# Designing a minibinder for phosphatidylglycerophosphatase A

A bulky tryptophan marks the site on the target, phosphatidylglycerophosphatase A from Leuconostoc. It shares a helix with a histidine and a glutamine, on a surface rich in leucine and valine.

Target sequence: MQYATYENTVEKLNRHHITLREIAIIGYDSEKSYLPELTIEQVEEAVISVLHKRVVQHQIWVALELDRLAEAHLLESPLQDLVENDDTLFGVDETLGTAIAMSFDTIGVTNYGYIDKIKVGLVGELDRKGKTTAAVTTFADDIVGALAAAAASKVAHKYAAGTNHTDINLGE

Starting binder: GLYAWLRDAGENGDDELSQAAGYAIIDNLEKADEYADDYGDDEAADIFYQNAEDLLEILIIYLEEKNQ

Here is the predicted structure of the unmutated complex.
């Protein structure tokens, strides 16, 4: 079996109807009020950067494969039931999402909690799809939110430090 | 021990989930050690330790189901 790579990871995301642009939009929305000159393209660059991290790639593969197998009923009990029903006592999807969100720094954990709470964009679409159809999106909505959160923390670090000219959020 | 077992799952596992999980667990354990040892940030390290434990539980359950 080949190791996870950026291209294979993006291919898996695309197979689940997840695009890097959609992730970037979520991250952009979470940061735009703090960084008025931020562009969606800058956030998408951050999404790409996060997806090159090895610790991120294999976790995405685990998450998406679990959703796929459960949707196809190719797991057995108890794991089939835990994934298919999004069992809250299990909690692994949130733990995995937290670790991905933190792939750049700890600010990503805070961003992930906010994005998960407001359930906007693709995160909300996947959450509703898993709750209202036979599709299994137990892990998919969490990894989209986590990737958006990690990208948001990366751009906040990079562009706040790099702008330095009108640091209005500090009042100095 | 556990690290060697996880590496074997990653390198020689029977399917994509087993292999990806083996590597993901190792990655999280290494990240946890980095935060604990290099940065002295036990709270951050604990996030990665917890994720590694959760992934390991999934892998064990999955492998037991397959061997029925």
């Amino acid at each position: 079996m080949q190791y996870a790579t950026y291209e294979n990871t993006v291919e898996k995301l695309n197979r689940h109807h997840i695009t890097l642009r959609e992730i970037a939009i979520i991250g952009y929305d979470s940061e735009k009020s703090y960084l008025p000159e931020l562009t969606i393209e800058q956030v998408e660059e951050a999404v790409i950067s996060v997806l090159h991290k090895r610790v991120v790639q294999h976790q995405i593969w685990v998450a998406l494969e679990l959703d796929r197998l459960a949707e196809a009923h190719l797991l057995e009990s108890p794991l089939q039931d835990l994934v298919e029903n999004d069992d809250t006592l299990f909690g692994v999807d949130e733990t995995l999402g937290t670790a991905i969100a933190m792939s750049f720094d700890t600010i990503g954990v805070t961003n992930y909690g906010y994005i998960d709470k407001i359930k906007v964009g693709l995160v909300g679409e996947l959450d509703r799809k898993g709750k209202t159809t036979a599709a299994v999106t137990t892990f998919a909505d969490d990894i989209v939110g986590a990737l958006a959160a990690a990208a948001a923390s990366k751009v906040a670090h990079k562009y706040a430090a790099g702008t330095n000219h009108t640091d209005i959020n500090l009042g100095e | 021990g556990l690290y060697a077992w996880l590496r074997d799952a990653g390198e020689n596992g029977d399917d994509e989930l087993s292999q990806a999980a083996g590597y993901a667990i190792i990655d999280n354990l290494e990240k946890a050690d980095e935060y604990a040892d290099d940065y002295g940030d036990d709270e951050a390290a604990d996030i990665f330790y917890q994720n590694a434990e959760d992934l390991l539980e999934i892998l064990i359950i999955y492998l037991e189901e397959k061997n029925q």

The 68-residue binder meets this surface with its second and third helices. Every structure here, and every gain, loss or unchanged result, is a computed estimate rather than a measurement. Each mutant is made from, and compared with, the best design so far.

## Contacts along both binder helices

Q: What do Y23E, N28V and Y62W do to the starting design?

A: They bring a large predicted loss, with no reliable binding pose. Binder Tyr23 originally lies against target Tyr3 and His58, Asn28 hydrogen-bonds to target Gln59, and Tyr62 touches target Leu75 and Leu79. Valine's side chain cannot make that hydrogen bond, though any of the swaps could be responsible.

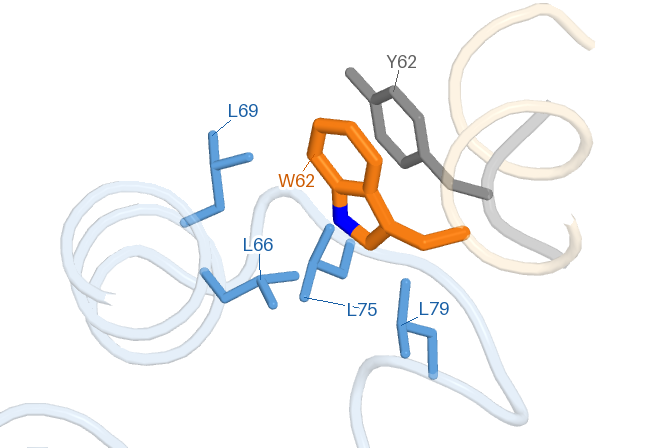
Y62W overlaid on the earlier pose near target Leu75 and Leu79, with the old side chain gray, the new one orange and target residues blue. These views use one predicted model apiece and draw its polar contacts as dashes; only those that persist from model to model count as bonds in the text.

Q: How does the mutant with Q19N, F48Y and I58V fare?

A: It is strongly disfavored by the calculation, which cannot place it confidently. Binder Gln19 only grazes the target, but Phe48 rests on target Ala99 and Met102, and Ile58 on target Leu66, Phe90 and Val92. An added hydroxyl or a shorter side chain may suit these nonpolar patches poorly.

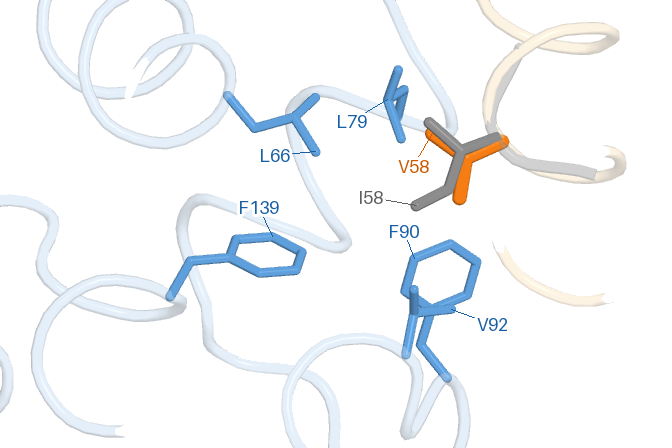
I58V overlaid on the earlier pose near target Leu66, Phe90 and Val92.

Q: What follows from Q50H and E65D in the third helix?

A: The mutant badly underperforms in silico, and its placement is uncertain. Binder Gln50 hardly reaches target Thr95, whereas binder Glu65 hydrogen-bonds to the target backbone at Glu76 and Leu79. Aspartate holds the same charge on a shorter arm and might fit differently, but the cause is unresolved.

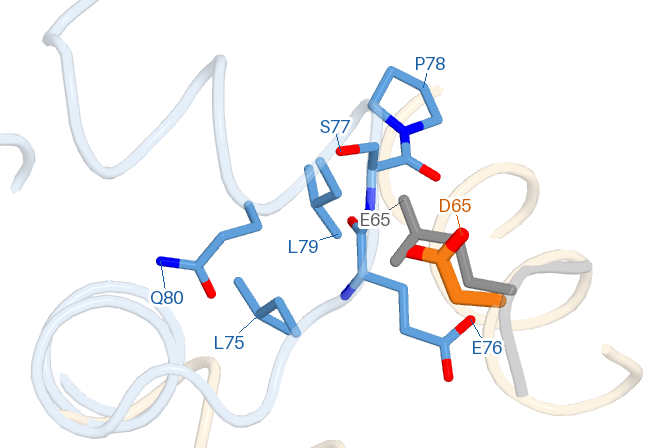
E65D overlaid on the earlier pose beside target Glu76 through Leu79.

Q: What about A21N, N28S and A44G?

A: These swaps are predicted to be very damaging, leaving no dependable pose. Both binder alanines had only brushed the target. Serine may be too short to inherit the bond from binder Asn28 to target Gln59, and glycine may loosen the third helix.

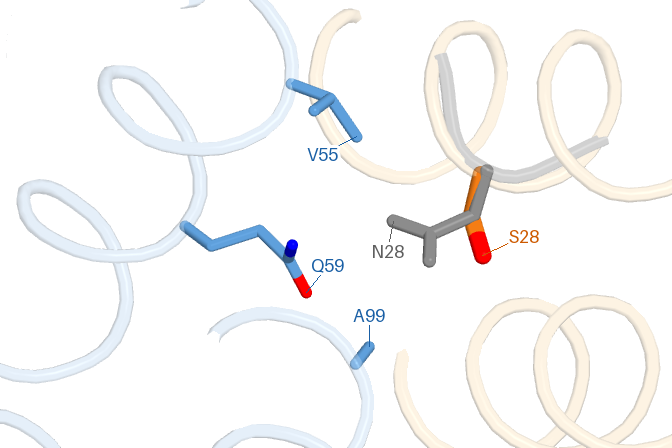
N28S overlaid on the earlier pose near target Val55, Gln59 and Ala99.

Q: How does the binder respond to D15E and E65R?

A: The pair is predicted to be tolerated, with essentially no change, so the starting design stays. Binder position 15, in a loop, makes no lasting contact either way. Binder Arg65 gives up the backbone hydrogen bonds but forms a salt bridge with target Glu76, which may compensate.

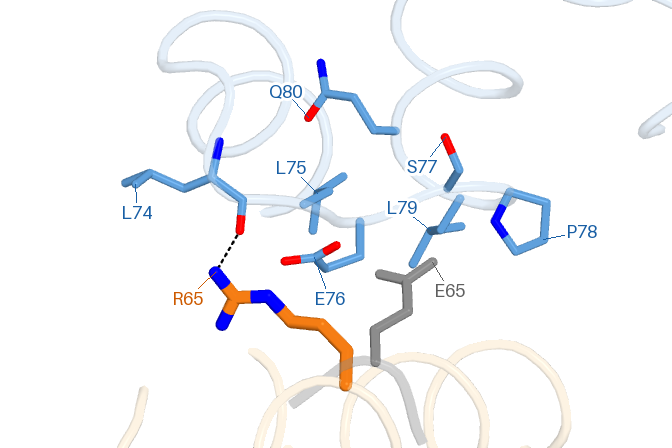
E65R beside target Glu76, Ser77, Pro78 and Leu79.

## Around the target's tryptophan and nonpolar patches

Q: What happens with E16M, L17I and A20H in the second helix?

A: A large predicted loss follows, without a trustworthy pose. Binder Glu16 and Ala20 originally touch target Trp61, Glu16 also pairs with target Lys12, and Leu17 nestles among target Val62, Glu65, Leu66 and Leu69. Histidine may crowd the tryptophan, or isoleucine's branching may spoil the neighboring fit.

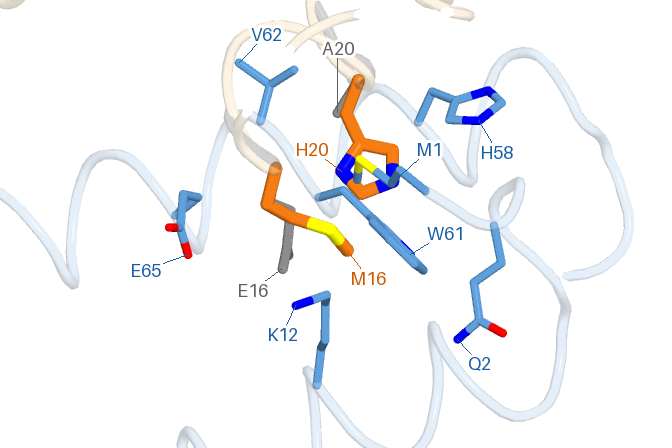
E16M and A20H overlaid on the earlier pose near target Lys12 and Trp61.

Q: Where do A24M, I47N and I61V leave the design?

A: It is heavily disfavored by the calculation and has no clear docking position. Binder Ala24 sits against target His58 and Gln59, where methionine may lack room. The other swaps reduce the nonpolar surface offered to target Thr98, Met102 and Pro78.

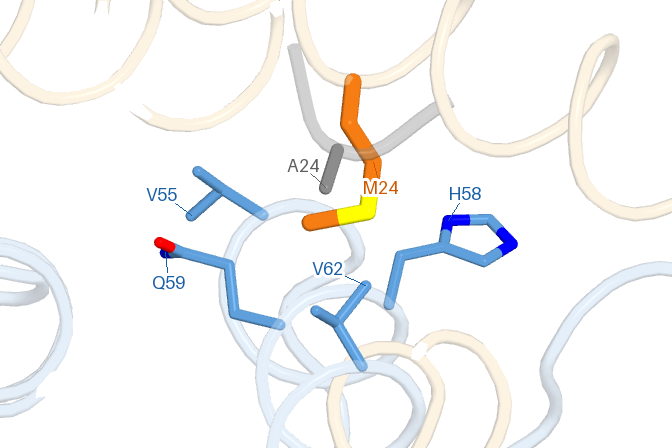
A24M overlaid on the earlier pose near target His58 and Gln59.

Q: What is the effect of A44Y with I58M?

A: This mutant underperforms severely in silico and cannot be placed reliably. Tyrosine adds a large ring where binder Ala44 just reaches target Met102 and Thr106, while methionine reshapes the side chain facing target Leu66. Crowding is plausible, but the pair does not separate the causes.

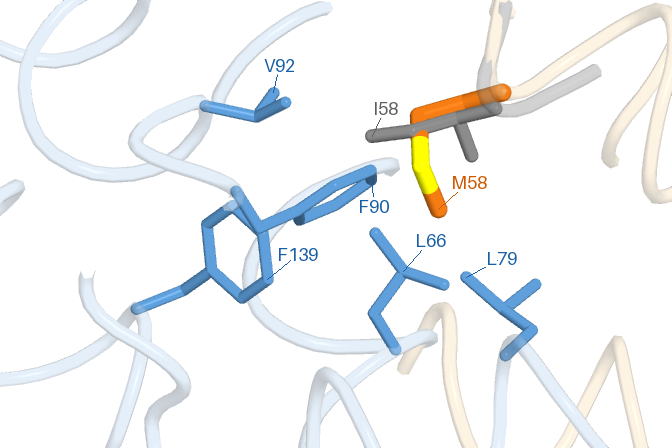
I58M overlaid on the earlier pose near target Leu66, Leu79 and Phe90.

Q: How do A20E and F48L fare together?

A: They are predicted to be highly damaging, and no convincing complex emerges. Glutamate brings bulk and charge to the spot beside target Trp61, and leucine may cover target Ala99 and Met102 less fully than phenylalanine does.

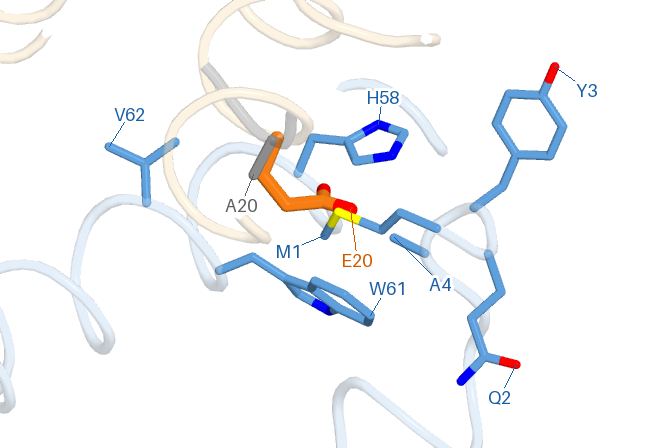
A20E overlaid on the earlier pose near target His58, Trp61 and Val62.

Q: What comes of Q19D, A24L and F48H?

A: The predicted loss is large and the pose unresolved. Binder position 19 scarcely touches target Met1, so likelier causes are extra bulk against target His58 and Gln59, or a polar ring against target Ala99 and Met102.

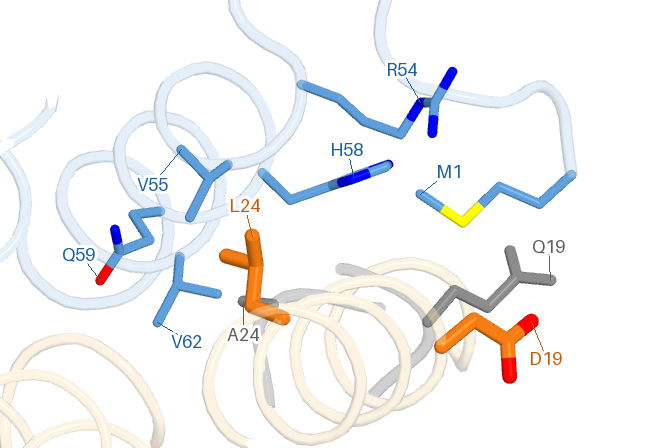
A24L and Q19D overlaid on the earlier pose near target Met1, His58 and Gln59.

Q: What if the binder takes Q19F, D27I and E65L?

A: The calculation strongly disfavors it and finds no credible pose. All three positions become hydrophobic. Binder Asp27 lies against target Arg54 and Val55, so losing a negative charge beside the arginine may matter. Leucine also cannot reproduce binder Glu65's hydrogen bonds.

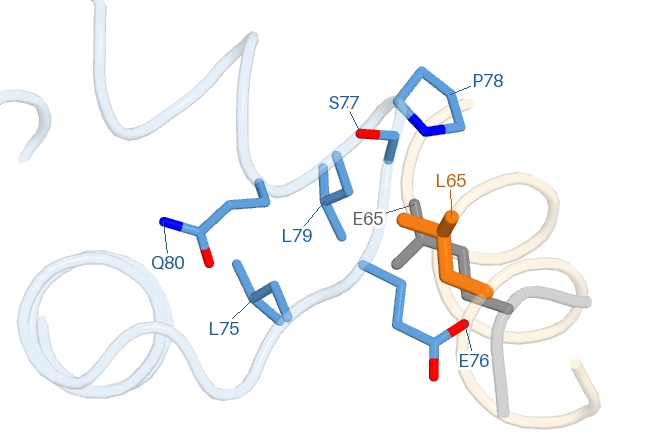
E65L overlaid on the earlier pose beside target Glu76 through Leu79.

## Along the binder's third helix

Q: What do N51S and D54A do?

A: They give a predicted gain and are carried forward. Binder Ser51 keeps the hydrogen bond to target Gln59 while dropping asparagine's contacts with target Thr95, Leu96 and Ala99. Binder Ala54 still touches target Val92 but loses aspartate's bond to Thr95. Binder Leu55 now reaches target Val62 and Leu96, suggesting that smaller neighbors let it settle in.

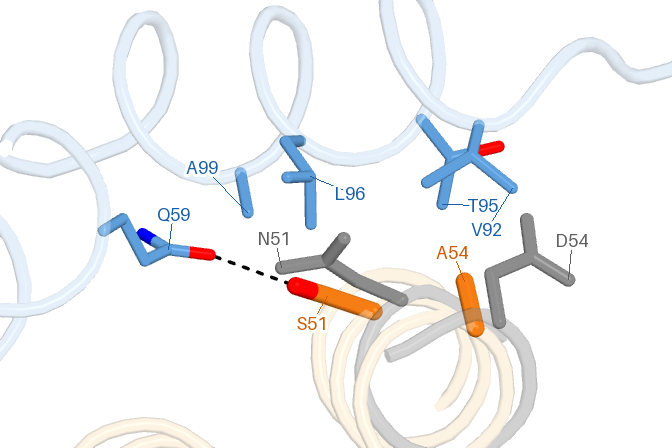
N51S and D54A with target Gln59, Val92, Thr95 and Leu96.

Q: How does this design respond to A44E and F48L?

A: The mutant falls far behind, underperforming in silico with no reliable pose. It brings a charge near target Met102 and removes the ring covering target Ala99 and Met102. Both mutants containing F48L fare poorly, although neither isolates it.

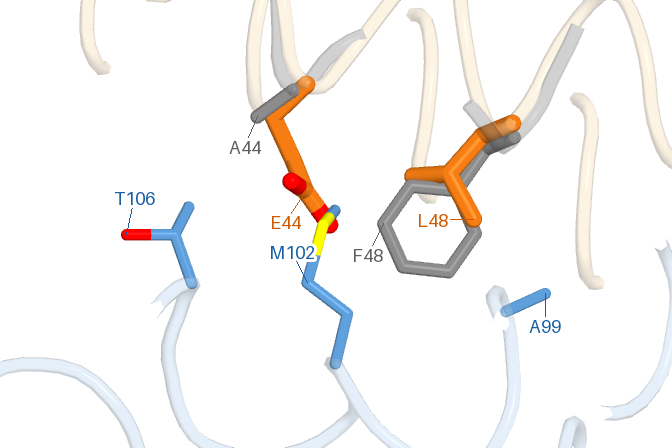
F48L and A44E overlaid on the earlier pose near target Ala99, Met102 and Thr106.

Q: What results from pairing I58M with E65S?

A: This mutant outperforms the best design so far in silico and replaces it. Binder Met58 retains target Leu66 and exchanges Val92 for Leu79 and Phe90. Binder Ser65 touches target Glu76 without glutamate's backbone bonds, so those appear dispensable here. The earlier loss with I58M may reflect its partner swap or the different background.

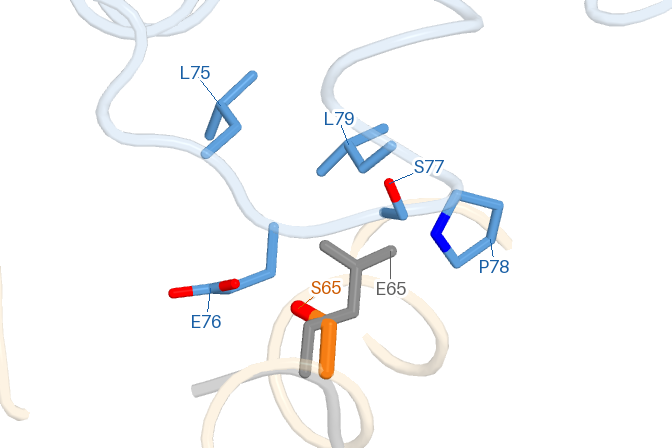
E65S beside target Glu76, Ser77, Pro78 and Leu79.

Q: And Y35S with A54I?

A: The pair is predicted to be very damaging. In the second helix, serine loses binder Tyr35's faint contact with target Met102 and Phe104. Binder Ile54 keeps target Val92 and adds Thr95. These contacts do not readily explain so large a loss.

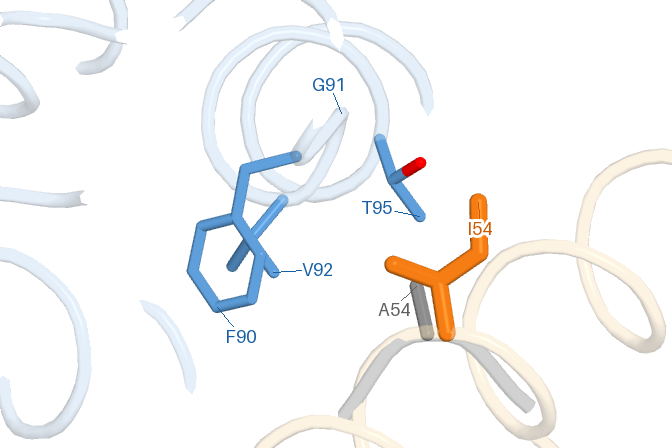
A54I with target Phe90, Gly91, Val92 and Thr95.

## Around the target's histidine and leucines

Q: How do L17N and D27L affect the design?

A: They cause a steep predicted loss, leaving the pose undetermined. Asparagine puts a polar group where binder Leu17 meets target Val62, Leu66 and Leu69. Binder Asp27 by now forms a salt bridge with target Arg54 and a hydrogen bond with target His58, both impossible for leucine. Either swap could explain the result.

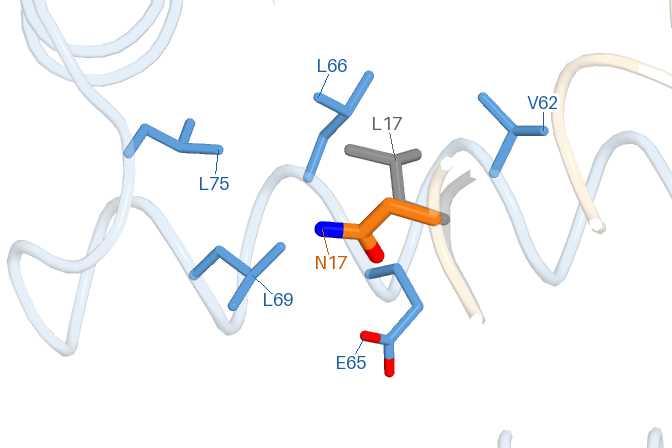
L17N overlaid on the earlier pose near target Val62, Leu66 and Leu69.

Q: What happens with Y23F, M58I and I61M?

A: The combination is favored by the calculation and is kept. Binder Phe23 loses tyrosine's hydrogen bond to the target Met1 backbone but still lies against Met1, Tyr3 and His58. Restored binder Ile58 meets target Leu66 and Val92, while position 61 shifts from target Pro78 to Leu79 and Leu82. Binder Met61 may thus take over the Leu79 contact from Met58, though no single swap can be credited.

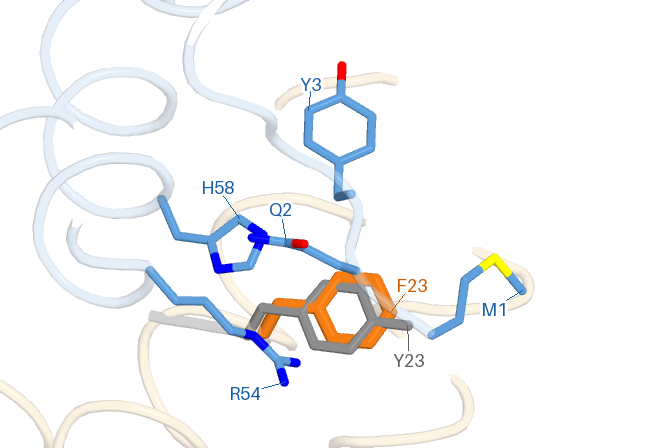
Y23F with target Met1, Tyr3 and His58.

## The whole interface

The best design overall carries Y23F, N51S, D54A, I61M and E65S. It far outperforms the start in silico, and its interface is confidently predicted.

Final binder: GLYAWLRDAGENGDDELSQAAGFAIIDNLEKADEYADDYGDDEAADIFYQSAEALLEILIMYLESKNQ

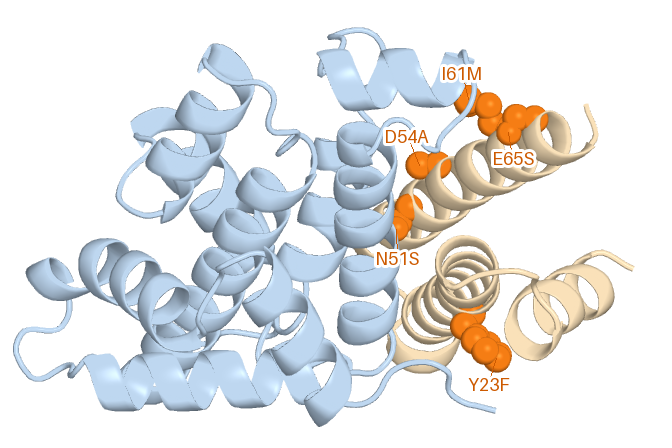
The final complex, with the target pale blue, the binder pale orange and side chains that differ from the start as orange spheres.

The predictions favor a broad hydrophobic face. Binder Leu17, Leu55 and Ile58 cover the patch around target Val62, Leu66, Val92 and Leu96, while binder Met61 and Tyr62 meet target Leu75, Leu79 and Leu82. Binder Ile47 and Phe48 cover target Ala99 and Met102, and an aromatic ring at binder position 23 lies against target Tyr3 and His58.

The favored polar contacts run from binder Asp27 to target Arg54 and His58, and from binder Asn28 and Ser51 to target Gln59. Small side chains appear to suit binder positions 20, 24, 51 and 54, while position 65 accepts serine or arginine in the combinations tried.

The calculations disfavor mutants that enlarge binder Ala20, Ala24 or Ala54, replace Ala44 or Phe48, make Leu17 polar, or make Asp27 or Asn28 hydrophobic. Because those swaps always come with others, each warning is an inference from the pattern.